# Tuning an antibody Fv against a HicB-like antitoxin

The starting design was an antibody Fv set against a HicB-like antitoxin domain protein from Sphingomonadaceae.

Target: MTHYIGVVHKDADSSYGIAFPDLPGCFSAGESLAELERNAIEALELFLDGEDVEAFPASDMTDIRAGLPEDDQGAMLMAVPFVRSGGRTVRVNFTVDAATLAAIDAAAKRRKLSRSAFLVSAAHNEMSGAH

Starting design: VH: DVQLQESGPSLVKPSQTLSLTCSVTGDSIKIKILSWIRKFPGNRLEYMGFVFQNGLAYYNPSLKSRISITRDTSKNQYYLDLNSVTTEDTATYYCANSRLNYWGQGTLVTVSA VL: DIVLTQSPATLSVTPGNSVSLSCRASQSGVIYIHWYQQKSHESPRLLIKYNSILESGIPSRFSGSGSGTDFTLSINSVETEDFGMYFCQQTYLFLTTFGGGTKLEIK

Structure prediction before any mutation:
């Protein structure tokens, strides 16, 4: 699991913006920091879709801070997770009892995710230990 | 794949507002950010700004007082408004995605009395 | 703002020869240069992304290199279809800038 460091900007309309120095052109926005983080995760996935992720090394937070222009030295930094997937969708099959599948689908719908997106998100959380 | 197409008037008078539309067709879910770029007669390119799908926009500081970039999600359309134009705004205008690997065909706008 | 200076402004070449186009950034640091080709009556086409990564569908005779403030687009064995304008581009945070361009023309 890789974390890309985002530089957070808050404009006059109270919306948050985020840009990634290691991924120029990767941007996201949100009305709150929580929304910004979710949107930033999605932005990383879209930006790196179909790319060789090893071509995009992630700097640590100290190096990002040191490289910012003086006017941006006070900016909030956010570590946004990305799990390298190889960049293409592969069809997989698994077996699960019907009651568990119904619970999975209900949880996915509450989060406005497809079954596949929910399962991938849950697997990422388990791999990172985020519970 | 995704396709982008600019449309709007080809002639605008000085002091008026230049208004253009970018229509997105095909795999439009891949367009989360829409950018506007223009090319001047001398082949110089200028990045004008972009808008997020949620409507938040960022602009080139040189244009910030005159530019508005907006969108209509129900139509998969993005809009450029450039106020108080002069003959120096004569250019070919392009829309493009955030990575600048998908571009529209461009539309020439002439600002002339 | 980061200013990108391209040189030469015009480069004349006989097909079959190789050329290098220069892009210089006004500041050093972590800078990623992207290269575009624009032929007459066409939209810009991405050739090289992130200094040296070839865009899908672009011929391998195109390559990019460089670091710091000096970046180069190389075309090995120029073909007649390669003539046109070439631009470098960078984005830092929310600001995107283009170089002034190099015109590649037949000698």
């Amino acid at each position: 699991m890789t974390h890309y460091i985002g530089v957070v900007h808050k404009d006059a309309d109270s919306s948050y913006g985020i840009a990634f120095p290691d991924l120029p052109g990767c941007f996201s926005a949100g009305e709150s920091l929580a929304e910004l983080e979710r949107n930033a995760i999605e932005a990383l996935e879209l930006f790196l879709d179909g790319e060789d992720v090893e071509a995009f090394p992630a700097s640590d937070m100290t190096d990002i801070r040191a490289g910012l222009p003086e006017d941006d030295q006070g900016a909030m930094l956010m570590a946004v997770p990305f799990v390298r997937s190889g960049g293409r969708t592969v069809r997989v099959n698994f077996t699960v009892d019907a009651a568990t599948l119904a619970a999975i689908d209900a949880a996915a719908k509450r989060r406005k995710l497809s079954r596949s997106a929910f399962l991938v998100s849950a697997a990422h959380n388990e791999m990172s230990g985020a519970h | 794949d995704v396709q982008l197409q600019e449309s709007g008037p080809s002639l605008v008078k000085p002091s008026q507002t230049l208004s253009l539309t970018c229509s997105v067709t095909g795999d439009s879910i891949k367009i989360k950010i829409l950018s506007w770029i223009r090319k001047f007669p001398g082949n110089r390119l200028e990045y004008m700004g972009f808008v997020f799908q949620n409507g938040l926009a960022y602009y080139n500081p040189s244009l910030k007082s005159r530019i508005s970039i907006t969108r209509d999600t129900s139509k998969n359309q993005y809009y450029l408004d450039l106020n108080s134009v002069t003959t120096e705004d004569t250019a070919t205008y392009y829309c493009a995605n955030s990575r600048l690997n998908y571009w529209g065909q461009g539309t020439l706008v002439t600002v002339s009395a | 703002d980061i200013v990108l200076t391209q040189s030469p402004a015009t480069l004349s070449v006989t097909p079959g020869n190789s050329v290098s186009l220069s892009c210089r950034a006004s500041q050093s640091g972590v800078i990623y240069i992207h290269w575009y080709q624009q032929k007459s009556h066409e939209s810009p086409r991405l050739l090289i992304k992130y200094n040296s990564i070839l865009e899908s569908g672009i011929p391998s005779r195109f390559s990019g290199s460089g670091s710091g403030t000096d970046f180069t687009l190389s075309i090995n064995s120029v073909e007649t279809e390669d003539f046109g304008m070439y631009f470098c581009q960078q984005t830092y945070l929310f600001l995107t800038t283009f170089g002034g361009g190099t015109k590649l023309e037949i000698k």

Residues are numbered sequentially along each chain, with binder residues marked VH or VL. In the starting pose, VH Ile33, Phe50 and Phe52 joined VL Thr91 and Phe94 around target Phe27. VL Tyr32 and Tyr50 lay against target Pro24, VH Lys32 paired with target Glu42, and VH Arg99 and VL Lys49 paired with target Glu51. All structures and outcomes here came from computation, not laboratory measurement.

## 1. VH L56K with VL Y92T and L93R

VH Leu56 had touched target Ser15, VL Tyr92 target Pro69, and VL Leu93 target Val7 and Ala19. The predicted effect was strongly negative, and no reliable pose emerged. Trading hydrophobic surface for charged or smaller groups may have been responsible.

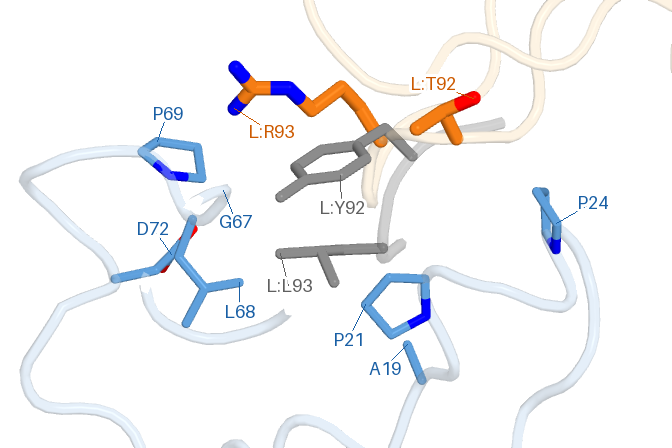
VL L93R and Y92T, overlaid on the earlier pose near target Ala19 and Pro69, with old side chains gray, new ones orange and target residues blue. The close-ups each come from a single predicted structure, whose polar contacts are dashed; the description keeps to bonds found in a majority of the models.

## 2. VH F50D

VH Phe50 had rested against target Phe27. With aspartate there, the design underperformed the start badly in silico and could not be placed with confidence. A short, charged side chain was probably a poor substitute for ring-to-ring packing.

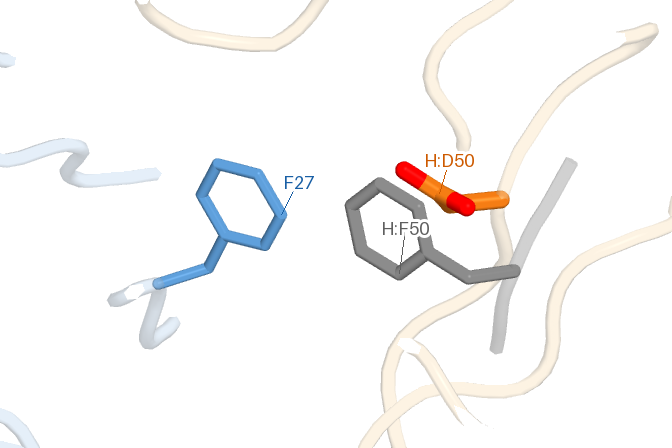
VH F50D beside target Phe27.

## 3. VH F50L and L56Y with VL T91R

VH Phe50 and VL Thr91 had shared target Phe27, the threonine also touching Pro24, while VH Leu56 met target Ser15. This combination had a large negative predicted effect. Its pose was uncertain, but losing the ring or crowding arginine into a nonpolar patch could have contributed.

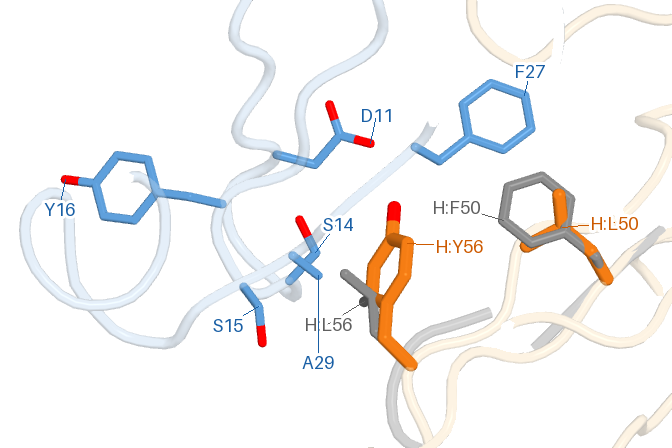
VH L56Y and F50L near target Ser15 and Phe27.

## 4. VL F94Y

VL Phe94 had nestled among target His9, Gly17, Ile18, Ala19 and Phe27. The swap was neutral in silico, so the start was retained. Tyrosine kept most of the packing and hydrogen-bonded to target His9 and the Ile18 backbone, perhaps only repaying the cost of stripping water from its hydroxyl.

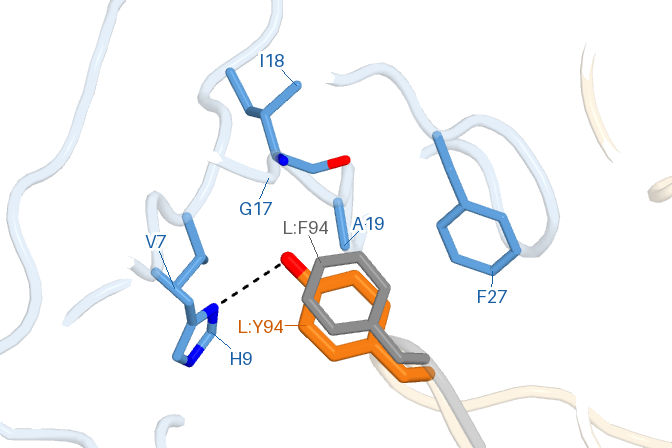
VL F94Y among target His9, Ile18 and Phe27.

## 5. VH K32F and R99F with VL Y32F

VH Lys32 and Arg99 had formed salt bridges to target Glu42 and Glu51 respectively, and VL Tyr32 had touched target Asp22 and Pro24. The design underperformed in silico. VH Phe32 found no steady partner, VH Phe99 only packed against target Phe47, and VL Phe32 kept just target Pro24. The lost charge pairs were a plausible cause.

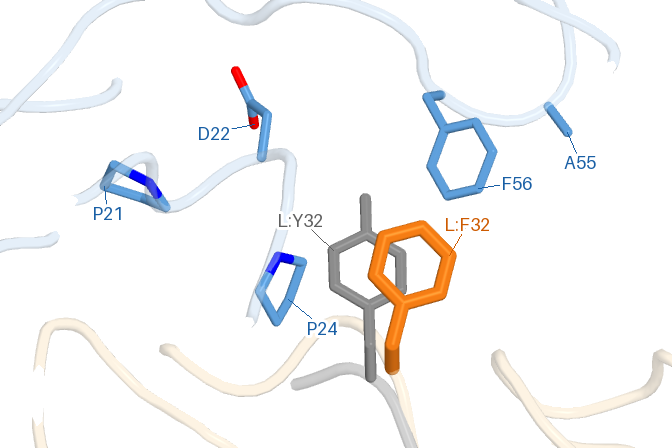
VL Y32F near target Asp22 and Pro24.

## 6. VH K32Y and I33F with VL T91L

VH Lys32 had met target Glu42 and Leu46, while VH Ile33 and VL Thr91 touched target Phe27. Here the predicted effect was negative. VH Tyr32 hydrogen-bonded to target Ser28 and the Asn39 backbone, and the other new residues still reached Phe27. These contacts apparently did not offset losing the salt bridge and the threonine's contact with target Pro24.

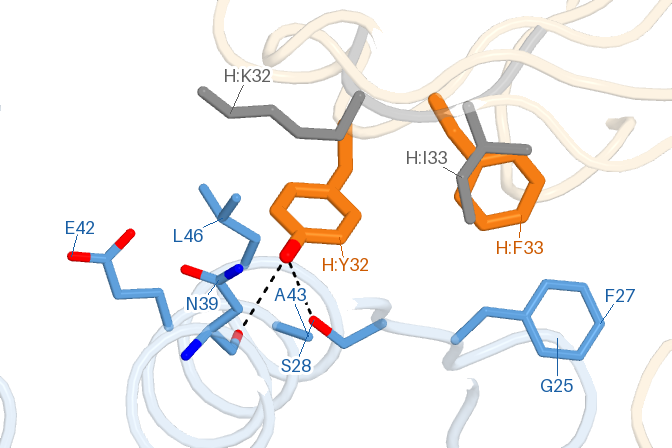
VH K32Y and I33F near target Phe27, Ser28 and Glu42.

## 7. VH I33Y, N54S and S98A

VH Ile33 had leaned on target Phe27, whereas VH Asn54 only grazed target Ala29 and Gly30, and VH Ser98 target Gly25. This design outperformed the start in silico and became the best design so far. VH Tyr33 kept the packing and hydrogen-bonded to the target Gly25 backbone, while VH Tyr58 gained a hydrogen bond to target His9. The other swapped residues made little contact, though no swap was tested alone.

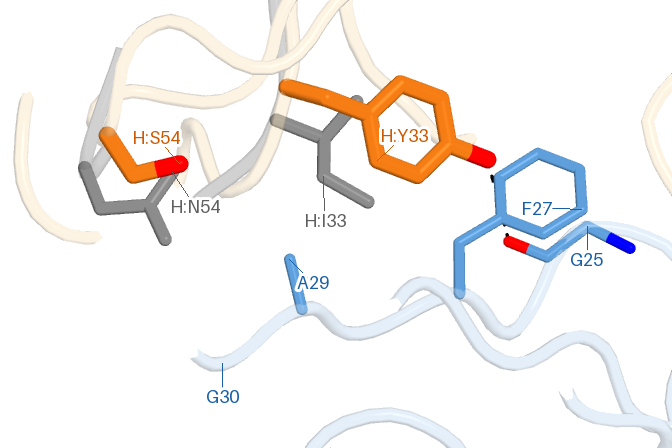
VH I33Y and N54S near target Gly25, Phe27 and Ala29.

## 8. VH K32Y, Y33I and F52L

In design 7, VH Lys32 touched target Leu46, VH Tyr33 held target Gly25 and Phe27, and VH Phe52 covered target Phe27 through Ala29. The prediction hardly moved, and the swaps were dropped. All the replacements preserved the packing, which may have sufficed even though hydrogen bonds to the target Gly25 and Pro24 backbones disappeared.

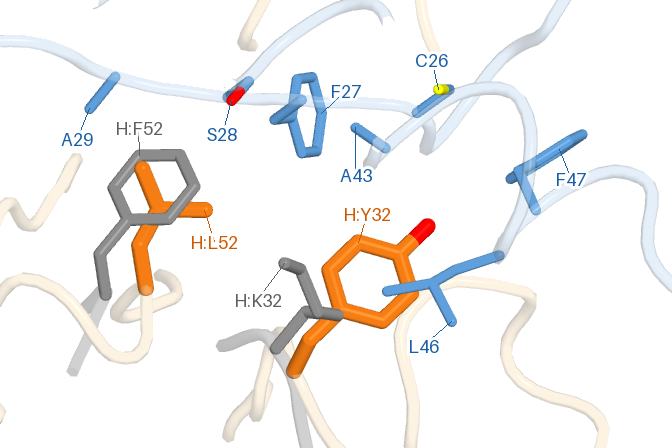
VH F52L and K32Y near target Phe27, Ala29 and Leu46.

## 9. VH Y33W

VH Tyr33 had offered its ring to target Phe27 and a hydrogen bond to Gly25. Tryptophan underperformed the best design so far in silico. It spread over target Gly25, Cys26 and Phe27 without that bond, and VH Tyr58 lost hold of target His9. The larger ring may have shifted the fit.

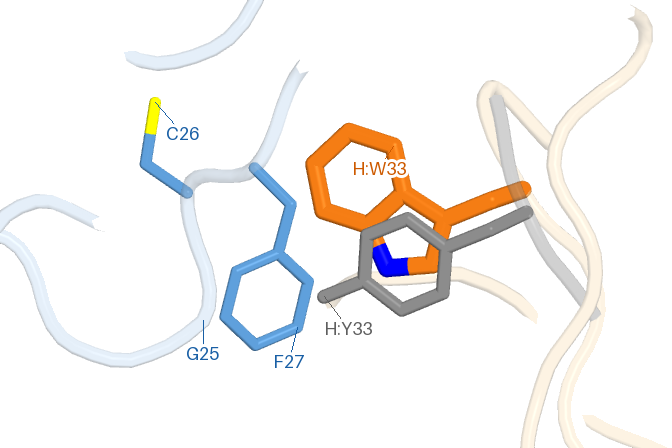
VH Y33W beside target Gly25, Cys26 and Phe27.

## 10. VH F50Y

This swap added a hydroxyl to VH Phe50, a partner of target Phe27. The predicted effect was sharply negative, leaving no trustworthy pose. The site probably lacked either room or a polar partner for the extra oxygen.

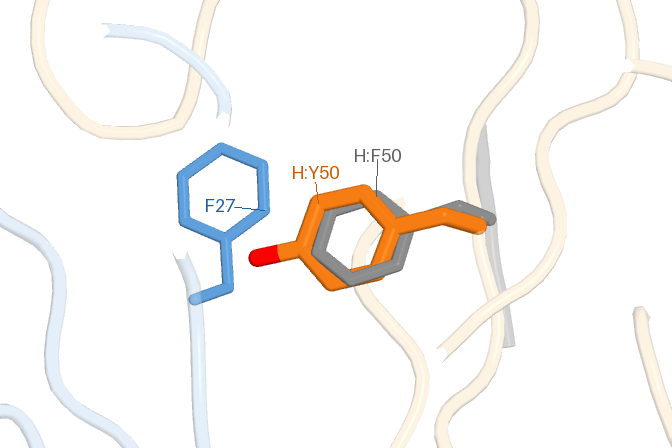
VH F50Y beside target Phe27.

## 11. VH R99K

VH Arg99 had hydrogen-bonded to the backbones of target Leu46 and Phe47 and paired with Glu51. Lysine performed about equally in silico and was not kept. It merely brushed target Phe47, so the contacts did not explain the tie; retaining positive charge may have mattered.

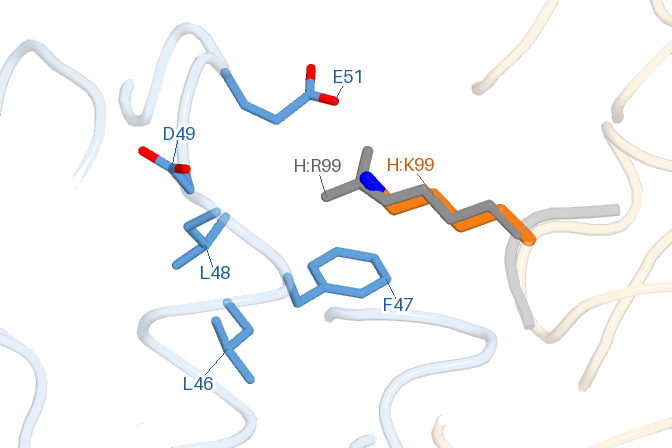
VH R99K near target Leu46, Phe47 and Glu51.

## 12. VH F50N, L56A and R99I

VH Phe50 had met target Phe27, VH Leu56 had skimmed the region around target Ser15, and VH Arg99 had engaged target Leu46, Phe47 and Glu51. The design underperformed by a wide margin in silico, with no dependable pose. Losing the phenylalanine was a likely contributor, given designs 2 and 10.

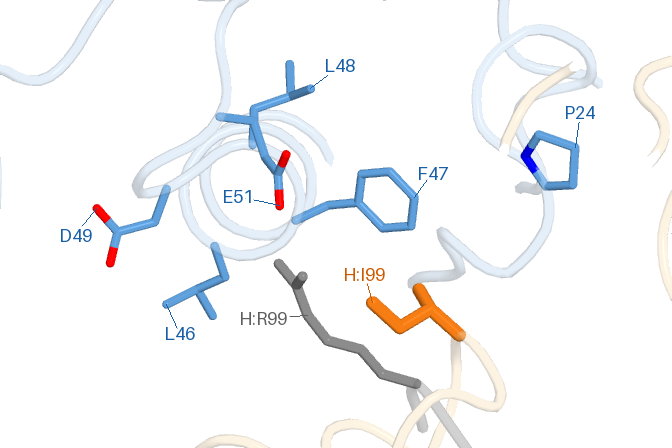
VH R99I near target Leu46, Phe47 and Glu51.

## 13. VL Y32F, K49R and L93E

VL Tyr32 had touched target Pro24, framework residue VL Lys49 target Glu51, and VL Leu93 target Val7. A strongly negative predicted effect followed. Phenylalanine and arginine preserved the old contacts. VL Glu93 hydrogen-bonded to target His9 but sat close to Asp72, while VH Tyr58 lost target His9 and VL Tyr92 lost target Gly67. Repulsion between the acidic side chains may have disturbed this region.

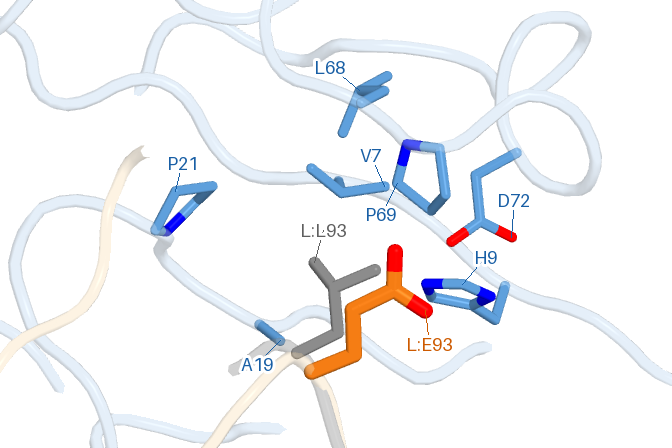
VL L93E near target Val7, His9 and Asp72.

## 14. VH Y58D with VL Y92M and F94L

VH Tyr58 had held target His9, VL Tyr92 target Gly67 and Pro69, and VL Phe94 the target strands around Ile18. In silico, the design underperformed severely, and its placement was unresolved. Removing these rings together probably sacrificed too much packing surface.

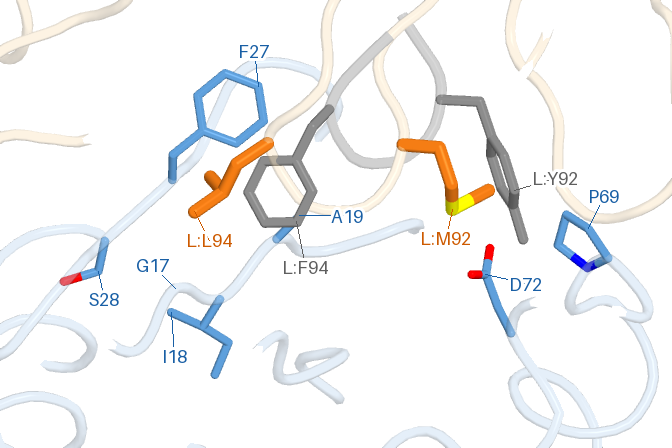
VL F94L and Y92M near target Ile18, Phe27 and Pro69.

## 15. VH K32Y, Y33I and R99Y

VH Lys32 had contacted target Leu46, VH Tyr33 target Gly25 and Phe27, and VH Arg99 target Leu46, Phe47 and Glu51. The predicted effect was large and negative. VH Ile33 retained target Phe27, but the new tyrosines made only glancing contact. Design 8 had tolerated the first two swaps, which cast suspicion on R99Y, although that design also carried VH F52L.

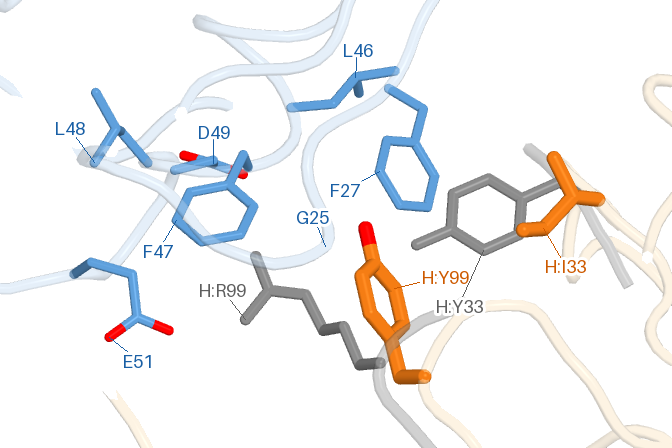
VH R99Y and Y33I near target Gly25, Phe27 and Glu51.

## 16. VL V30F

VL Val30 had made no lasting contact with the target. The predicted effect of phenylalanine was positive, making this the best design so far. Its ring reached target Pro21, Ser59, Asp63 and Ile64, probably covering surface that valine was too short to reach. VL Tyr92 gained target Pro21 and VL Leu93 gained target Pro69, while VL Tyr50 lost target Phe47 and moved its hydrogen bond from Pro24 to Asp22.

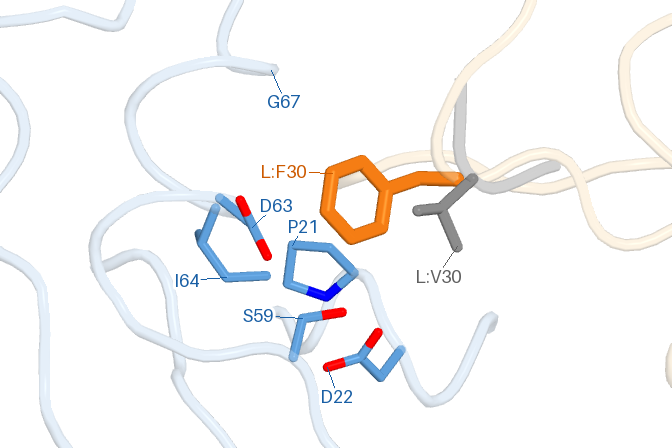
VL V30F near target Pro21, Ser59, Asp63 and Ile64.

## 17. VH A98S with VL G29K and Y32L

VH Ala98 had grazed target Gly25, VL Gly29 had no steady partner, and VL Tyr32 had lain on target Asp22 and Pro24. The design outperformed design 16 in silico, and its swaps were kept. VL Leu32 settled against target Pro24 and Phe56, and VL Tyr50 regained target Phe47 while giving up Asp22 and Pro24. VL Lys29 only brushed target Ala66, and VH Ser98 had no stable contact. Leucine may have suited the nonpolar patch, but its contribution was not isolated.

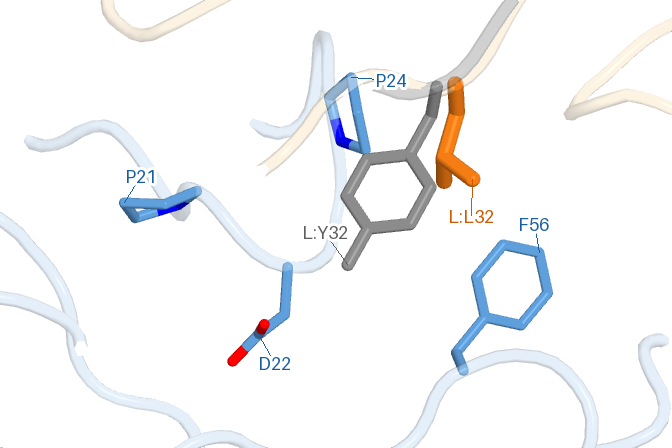
VL Y32L near target Pro24 and Phe56.

## What the predictions favored

Design 17 was the overall best and far outperformed the start in silico. It carried VH I33Y and N54S with VL G29K, V30F and Y32L, VH position 98 having returned to serine.

Final design: VH: DVQLQESGPSLVKPSQTLSLTCSVTGDSIKIKYLSWIRKFPGNRLEYMGFVFQSGLAYYNPSLKSRISITRDTSKNQYYLDLNSVTTEDTATYYCANSRLNYWGQGTLVTVSA VL: DIVLTQSPATLSVTPGNSVSLSCRASQSKFILIHWYQQKSHESPRLLIKYNSILESGIPSRFSGSGSGTDFTLSINSVETEDFGMYFCQQTYLFLTTFGGGTKLEIK

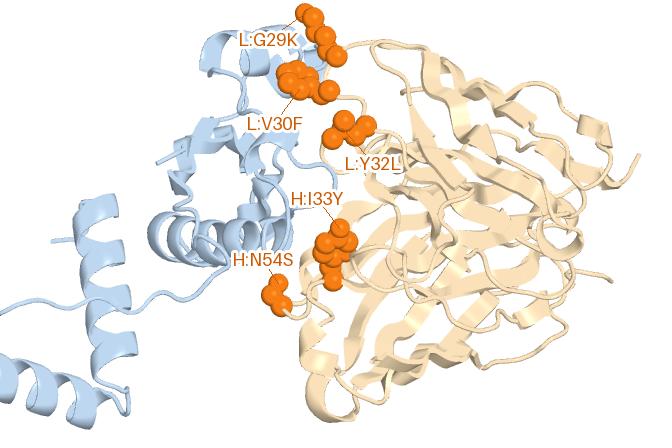
The final complex, with the target pale blue, the binder pale orange and side chains that differ from the start as orange spheres.

The predictions favored a largely aromatic cluster around target Phe27, built from VH Tyr33, Phe50 and Phe52 with VL Thr91 and Phe94. VH position 50 appeared strictest, since every design that replaced its phenylalanine fared far worse. VL position 94 accepted tyrosine, and VH position 52 accepted leucine in one combination. VH position 33 suited tyrosine better than tryptophan, with isoleucine workable in some settings.

Around that core, the favored design placed an aromatic ring at VL position 30 against target Pro21 and Ile64, and leucines at VL positions 32 and 93 against nonpolar patches. VH Tyr58 and VL Tyr92 combined packing with hydrogen bonds, VL Tyr50 covered target Phe47 and Phe56, and positive side chains remained at VL position 49 and VH position 99.

The predictions argued against polar groups at VH position 50. Less directly, because these swaps came in groups, they also disfavored charge at VL position 93, uncharged replacements at VH position 99, and removing several interface rings at once.